A nanobody against a Leifsonia DUF6916 domain-containing protein

The starting design is a 122-residue nanobody that lies across the beta strands of its target, a DUF6916 domain-containing protein from an unclassified Leifsonia, using all three CDRs and part of its framework. All structures and outcomes here are computed rather than measured, and real binding may differ.

Target sequence: MSLTAYERWSAANGADLEAVDGAGTRYRIHLASISDQQTDGAWTTFSVEFRAGTDFPAEQNSYDIVGAGIAEPVFVVPLARDAEGLRLEAVFTQDKEQA

Starting design: QVQLVESGGGLVQAGASLRLSCAASGSSGSFYVLLSGWYRQAPGKQRELVAAINAFNGRKNYADSVKGRFTISRDRAKNMVYLQMNSLKPEDTAVYYCNFYFYLYRGSTSSWGQGTQVTVSS

Predicted starting complex, target first:
Amino acid sequence: MSLTAYERWSAANGADLEAVDGAGTRYRIHLASISDQQTDGAWTTFSVEFRAGTDFPAEQNSYDIVGAGIAEPVFVVPLARDAEGLRLEAVFTQDKEQA
Amino acid sequence: QVQLVESGGGLVQAGASLRLSCAASGSSGSFYVLLSGWYRQAPGKQRELVAAINAFNGRKNYADSVKGRFTISRDRAKNMVYLQMNSLKPEDTAVYYCNFYFYLYRGSTSSWGQGTQVTVSS
Repeated sequence: MSLTAYERWSAANGADLEAVDGAGTRYRIHLASISDQQTDGAWTTFSVEFRAGTDFPAEQNSYDIVGAGIAEPVFVVPLARDAEGLRLEAVFTQDKEQA
Repeated sequence: QVQLVESGGGLVQAGASLRLSCAASGSSGSFYVLLSGWYRQAPGKQRELVAAINAFNGRKNYADSVKGRFTISRDRAKNMVYLQMNSLKPEDTAVYYCNFYFYLYRGSTSSWGQGTQVTVSS
């Protein structure tokens, strides 16, 4: 029995992680929150929010995210910048049977 | 293949309103929208986020420069996203791009529209 994506990301909540872009540039990010799972038709979905520093790119991109039991490619969408840095969002979806 | 078509841009005077629309279309029944957003790019500047909306919880995010003036919304049944732009200022002049981030059977991906010009004269 392997962990679901929701279980893996829940276990990493609050951790510092590393995001690595396609050129090999490494960025420190912080996993600040994870949403509840929601079911919409055949899909179960959740979101995570990261915080990043001023050096993190403001463009959407895929990163290999590693640390705290995470090692997978993640599409990251930058949101607004605030006093704590750049807010980032990733949305995960999976078959309802696996949730 | 998901195609995005923006509409609603134009030339307006400062203080006017515009409503941008973006329609997503593609292979029937094959894609599942996760996030939608509007970005803009003025000449000589980097593309910037204007507004984003989470498809599931409806959470909205806005750039500080547009808070209180712009509203993002969506119609999930029609795969549409909208940007209501009120109290337009000359600094809002830009090409506006819609963006859908969505799930396909082989993973998640993002698609961009070709852009619609918004020009605000003083």

Numbering runs sequentially along each chain and follows no antibody scheme. The target offers a hydrophobic strip of Phe75, Val77, Leu79 and Val91, which the binder covers with Leu34, Leu35, Leu49, Phe56 and Tyr101. The binder's Tyr32 and Tyr103 lean against target Trp43.

Polar contacts surround this packing. Binder Asn54 hydrogen-bonds to target Ser47 and Glu89, while the binder's Tyr39, Asn99 and Ser110 converge on Gln60 in a target loop. Target Asp40 takes a hydrogen bond from binder Tyr32 and forms a salt bridge with framework Arg76.

Trial 1 makes Y105S in CDR3, where the tyrosine has no lasting contact with the target. As far as predicted binding goes, the mutation is neutral. The serine finds no partner either, so the ring seems dispensable. The starting sequence remains the working design, the best so far and the one on which each trial builds.

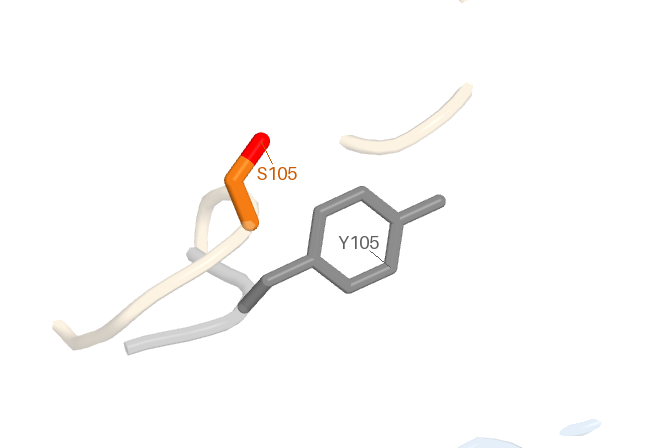
Y105S is shown with the old side chain in gray and the new in orange; target residues, blue in close-ups, are too distant to be drawn here. The close-ups each come from a single predicted structure, whose polar contacts are dashed; some don't hold up in repeat predictions, and the text doesn't count them.

Trial 2 is R59K+Y101I. Arg59 in CDR2 sits near the similarly charged target Arg87, and Tyr101 in CDR3 rests on target Phe75. The computed change in binding is an increase, and both mutations enter the working design. Lys59, though still near that arginine, forms a salt bridge with target Glu49, while Ile101 reaches target Val77 as well as Phe75. The charge pair, the wider hydrophobic contact or both could be responsible.

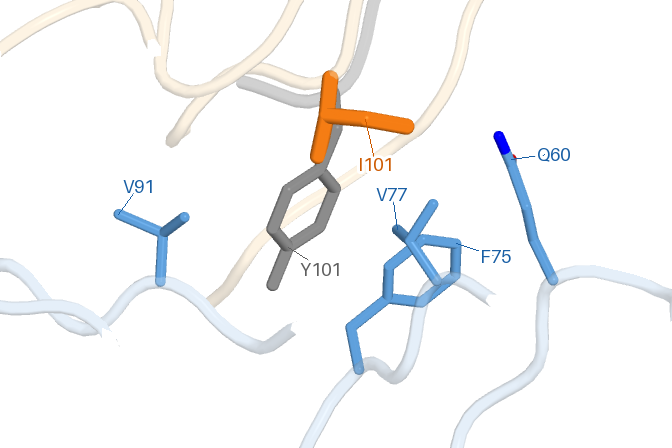
Y101I is shown with target Gln60, Phe75, Val77 and Val91.

Trial 3 makes L34D in CDR1, replacing a leucine that lies against target Val91 and Thr93. Following this mutation, the nanobody is predicted to bind far more weakly, and the leucine stays. The variant cannot be placed reliably on the target. A likely cause is the cost of stripping water from a carboxylate to set it against a largely nonpolar surface.

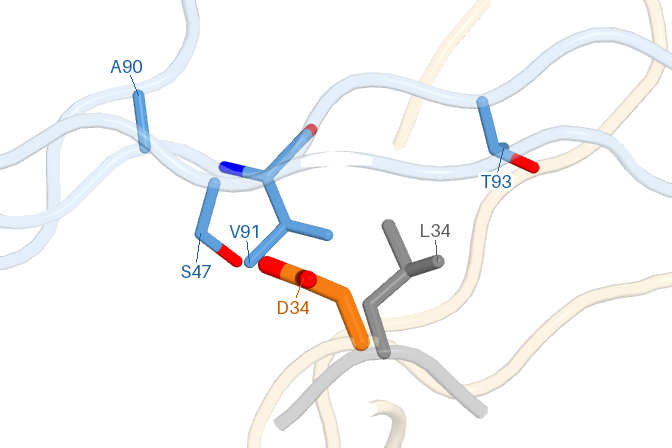
L34D is overlaid on the earlier design's pose, with target Ser47, Ala90, Val91 and Thr93.

Trial 4 is N61I+N99L. Asn61 in CDR2 touches target Leu79 and hydrogen-bonds to target Arg87, while Asn99 in CDR3 hydrogen-bonds to target Gln60. As I read the prediction, the pair is a large loss for binding, and it is dropped. No dependable binding arrangement emerges. Neither new side chain can form hydrogen bonds, which may be the trouble, but this trial cannot divide the blame.

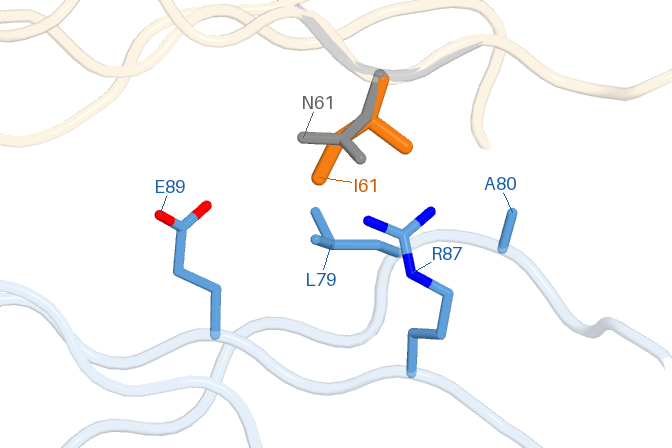
N61I is overlaid on the earlier design's pose, with target Leu79, Ala80, Arg87 and Glu89.

Trial 5 makes Y103K in CDR3, where the tyrosine contacts target Trp43 and Thr93. The calculation suggests better binding, and Lys103 joins the working design. It stays against the tryptophan, plausibly because a long chain ending in a positive charge suits an aromatic ring. Elsewhere, binder Leu49 gains target Ala80, binder Leu34 loses target Thr93, and binder Lys67 comes near target Arg87, so the effect may not be purely local.

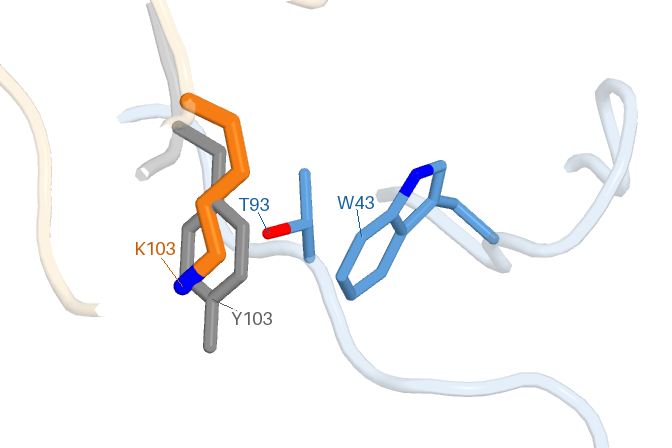
Y103K is shown with target Trp43 and Thr93.

Trial 6 makes N54S in CDR2, at the asparagine that hydrogen-bonds to target Ser47 and Glu89. For modelled binding, this is strongly detrimental, and Asn54 is retained. The serine holds no consistent contact, and the binder's Tyr32 and Phe56 shift their contacts too. Serine is polar, but it probably lacks the reach and geometry that let the amide bridge those target residues.

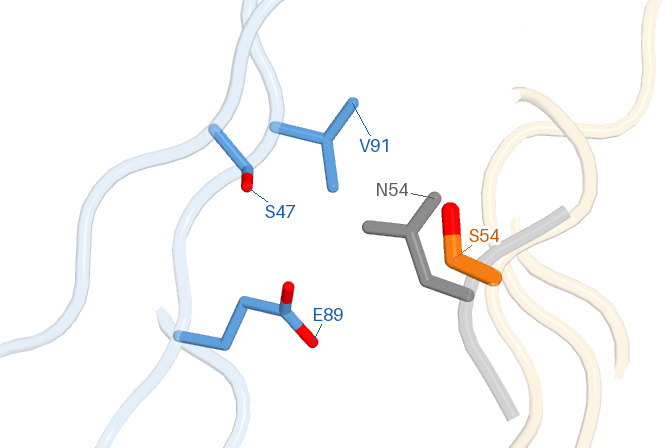
N54S is shown with target Ser47, Glu89 and Val91.

Trial 7 makes L35F in CDR1, where the leucine now sits against target Glu89 and Val91. Predicted binding decreases, and the mutation is set aside. The phenylalanine touches target Val77, Leu79 and Glu89, but both it and binder Phe56 lose touch with target Val91. I suspect the rigid ring fits this part of the sheet less well, despite being hydrophobic.

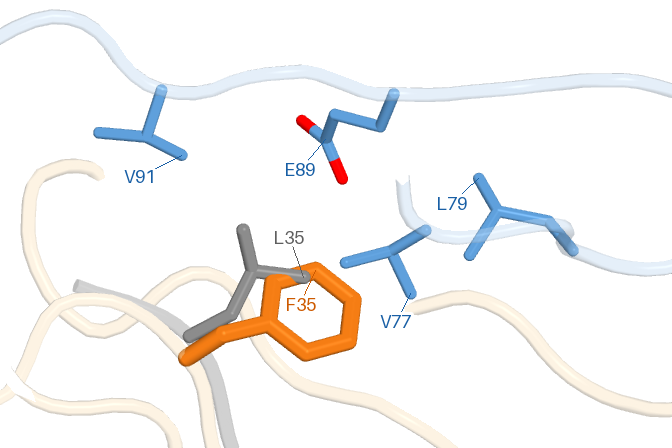
L35F is shown with target Val77, Leu79, Glu89 and Val91.

Trial 8 is Y32N+S110D. Tyr32 in CDR1 leans on target Trp43, and Ser110 in CDR3 hydrogen-bonds to target Gln60. With both mutations, the nanobody is expected to bind much more weakly, so neither is kept. Its position is too uncertain to read contacts from. Losing the aromatic packing could hurt, as could swapping a hydroxyl for a charged group that cannot donate a hydrogen bond.

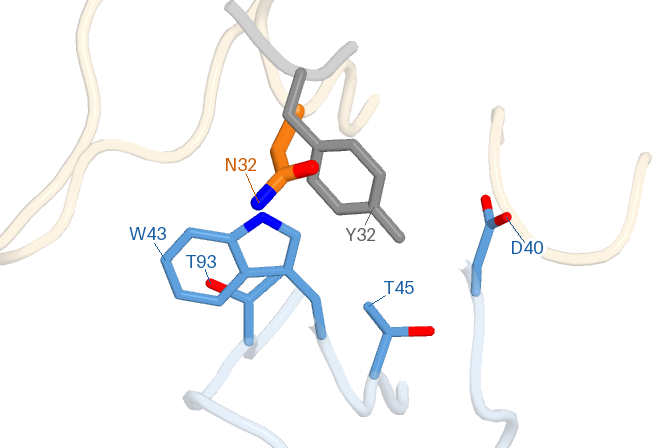
Y32N is overlaid on the earlier design's pose, with target Asp40, Trp43, Thr45 and Thr93.

Trial 9 makes L35I, exchanging the leucine on target Glu89 and Val91 for its isomer. I read this as a loss for predicted binding, and Leu35 stays. The isoleucine keeps both partners and adds target Val77, so its contacts alone do not explain the result. Branching closer to the backbone may make the fit less comfortable.

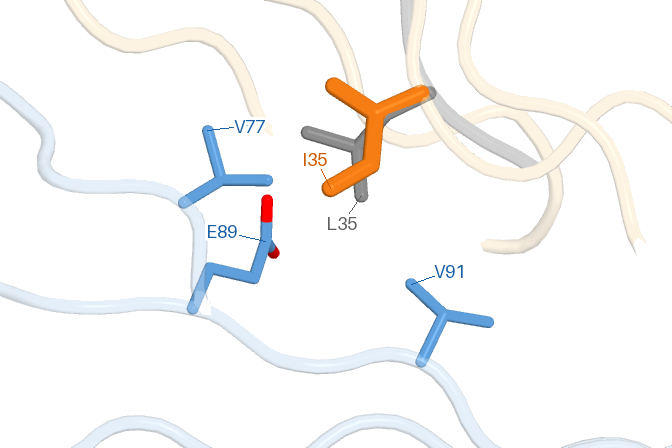
L35I is shown with target Val77, Glu89 and Val91.

Trial 10 makes N99G, at the CDR3 asparagine that hydrogen-bonds to target Gln60. The modelling points to far poorer binding, and the working design is unchanged. No trustworthy complex emerges. Glycine removes the amide and loosens the backbone, and either could matter. Since the variant carrying Leu99 also fared badly, a need for the amide is the simplest shared reading.

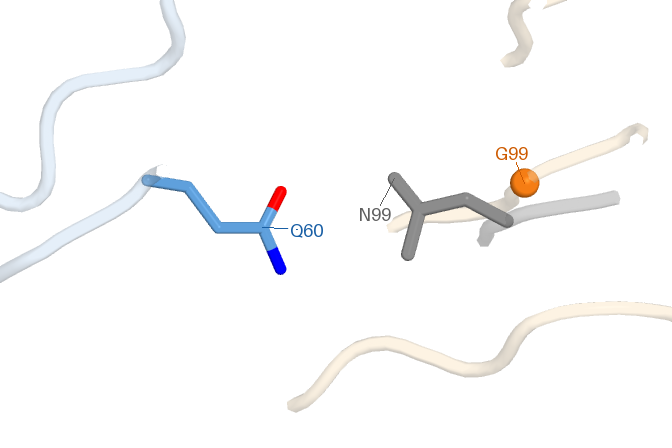
N99G is shown with target Gln60.

Trial 11 is L35M+N54R. Binder Leu35 contacts target Glu89 and Val91, and binder Asn54 bridges target Ser47 and Glu89. In terms of computed binding, the pair is detrimental and is not adopted. Arg54 reaches target Leu79 and forms a salt bridge with target Glu89, while Met35 touches only target Val77. The new charge pair apparently cannot make up for the lost hydrogen bonds and altered packing.

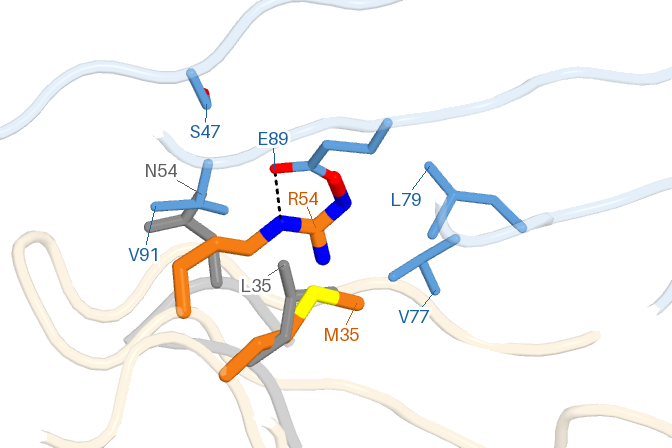
L35M+N54R is shown with target Ser47, Val77, Leu79, Glu89 and Val91.

Trial 12 makes L104A in CDR3, at a leucine with no persistent target contact. The predicted change in binding is an increase, and Ala104 is carried forward. The alanine has no regular partner either, although binder Ser110 now settles against target Phe75. The benefit looks indirect, perhaps a change in how the loop lies once the bulky side chain is gone.

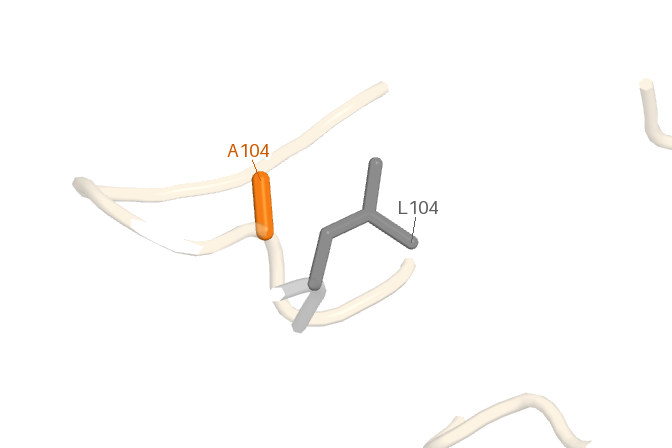
L104A is shown with no target residue near enough to be drawn.

Trial 13 is Y32N+S108L. In the current working design, Tyr32 hydrogen-bonds to target Asp40 and touches target Trp43, Thr45 and Thr93, while Ser108 in CDR3 meets target Phe75. After these mutations, the nanobody is predicted to bind more weakly, and both are discarded. Leu108 keeps the serine's partner, but Asn32 only grazes the tryptophan. Both variants carrying Y32N have lost ground, which suggests the tyrosine matters, though neither isolates it.

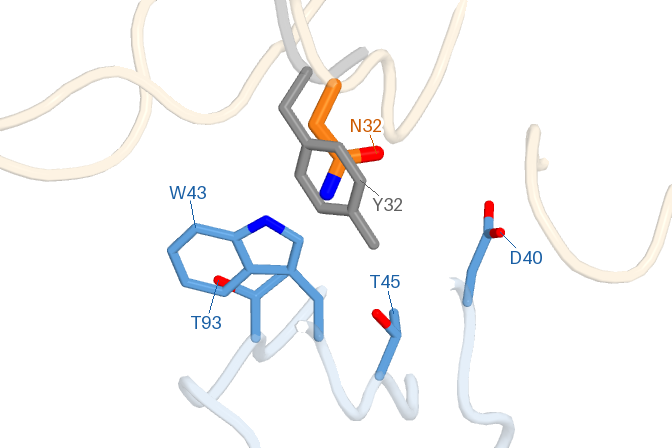
Y32N is shown with target Asp40, Trp43, Thr45 and Thr93.

Trial 14 makes N61Q, lengthening the CDR2 amide that touches target Leu79 and hydrogen-bonds to target Arg87. To my eye, this is a non-event for predicted binding, and the working design keeps Asn61. The glutamine lies against both target residues without the hydrogen bond, and binder Tyr39 loses its bond to target Gln60. Neither bond seems indispensable in this setting.

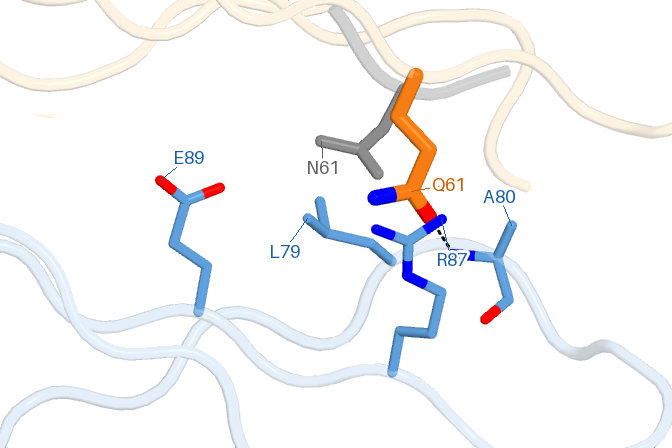
N61Q is shown with target Leu79, Ala80, Arg87 and Glu89.

Trial 15 is F56L+R106H. Phe56 in CDR2 spreads over target Asp40, Thr45 and Val91, whereas Arg106 in CDR3 has no stable contact. The calculation indicates better binding, and both mutations pass into the working design. Leu56 touches only target Thr45, and His106 gains no partner, so the contacts offer no clear explanation. A smaller side chain at 56 may sit more easily, or reduced charge at 106 may help.

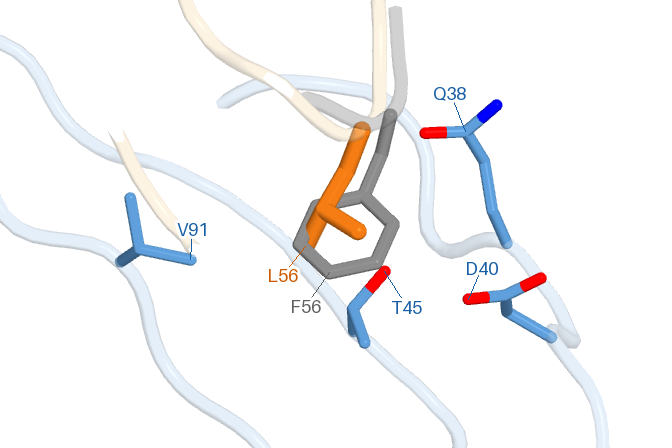
F56L is shown with target Gln38, Asp40, Thr45 and Val91.

Trial 16 is N54Y+K59E, both in CDR2. Asn54 hydrogen-bonds to target Ser47 and Glu89, and Lys59 pairs with target Glu49. As far as expected binding goes, the combination is severely detrimental and is dropped. The variant has no well-defined placement. Tyrosine may be too bulky for the asparagine's site, and glutamate would turn a salt bridge into a repulsion, but the effects cannot be separated.

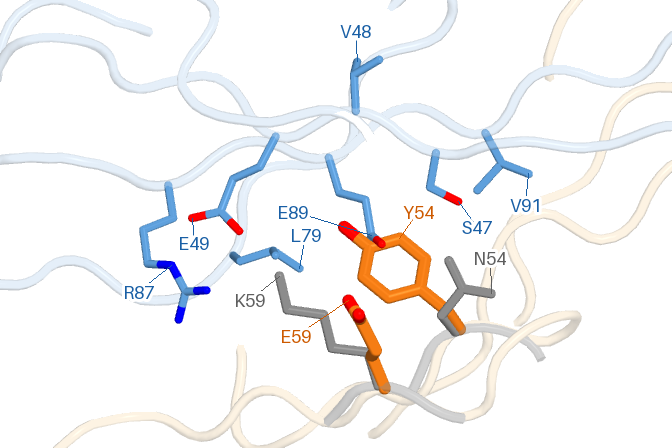
N54Y+K59E is overlaid on the earlier design's pose, with target residues including Ser47, Glu49, Arg87 and Glu89.

Trial 17 makes A52S in CDR2, where the alanine just brushes target Leu79. Computed binding decreases, and Ala52 stays. The serine makes the same marginal contact, which leaves the result unexplained. Possibly its hydroxyl is poorly accommodated beside a nonpolar side chain.

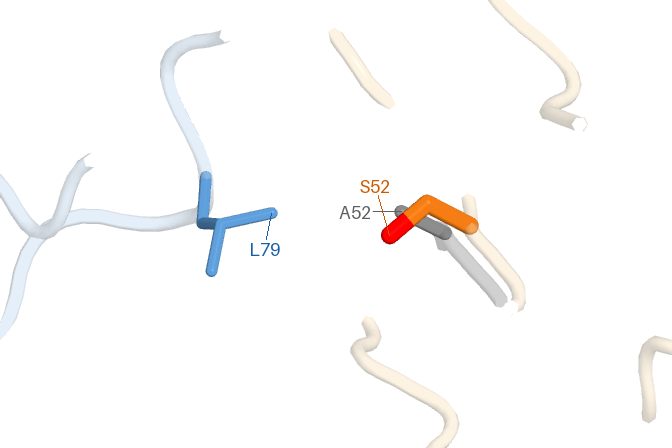
A52S is shown with target Leu79.

Trial 18 is L35A+A52G. Binder Leu35 now covers target Val77, Glu89 and Val91, and binder Ala52 lies at the edge of target Leu79. Following these mutations, the nanobody is predicted to bind far more weakly, and neither is kept. It cannot be positioned with any certainty. Trimming both side chains probably leaves a gap over the hydrophobic strip, though the share of each is unknown.

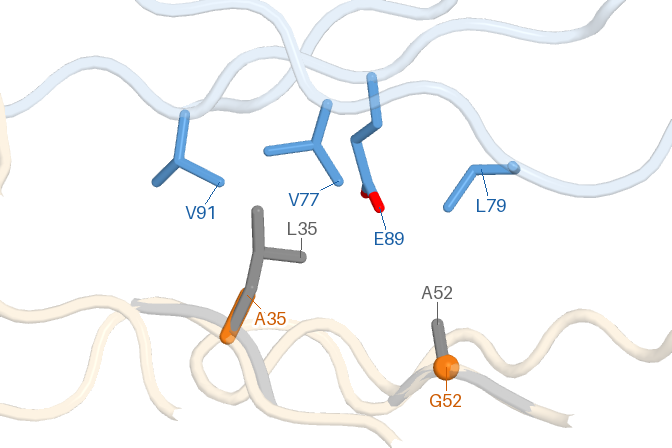
L35A+A52G is overlaid on the earlier design's pose, with target Val77, Leu79, Glu89 and Val91.

The best design overall is the one from trial 15, carrying F56L+R59K+Y101I+Y103K+L104A+R106H. It is predicted to bind far better than the starting design, and its interface is modelled with confidence.

Final design: QVQLVESGGGLVQAGASLRLSCAASGSSGSFYVLLSGWYRQAPGKQRELVAAINALNGKKNYADSVKGRFTISRDRAKNMVYLQMNSLKPEDTAVYYCNFIFKAYHGSTSSWGQGTQVTVSS

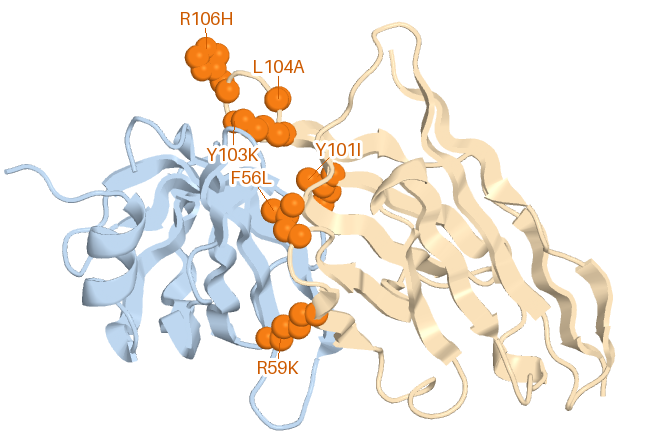
The whole final complex is shown with the target in pale blue, the binder in pale orange and the side chains that differ from the start as orange spheres.

The predictions favor a binder that covers the target's hydrophobic strip with closely fitting aliphatic side chains. That means Leu34 on target Val91, Leu35 across target Val77 and Val91, Leu49 on target Leu79, and Ile101 on target Phe75 and Val77. Shape appears to matter, since leucine at binder position 35 does better than phenylalanine or isoleucine. Alanine is preferred at binder position 52.

Around that core, they favor asparagine at binder positions 54 and 99, the first bridging target Ser47 and Glu89 and the second holding target Gln60 alongside binder Ser110. Against target Trp43, lysine does better than tyrosine at binder position 103, and alanine does better than leucine next door at 104. Support for the binder's Tyr32, Leu56, Ile101 and Ser110, and for Lys59 opposite target Glu49, comes only from paired mutations, and binder Leu49 is untested.

The predictions argue against putting an acid at binder position 34, reshaping the leucine at 35, adding a hydroxyl at 52, or replacing the amides at 54 and 99. More tentatively, they also discourage removing the ring at 32 or placing negative charge at 59 or 110.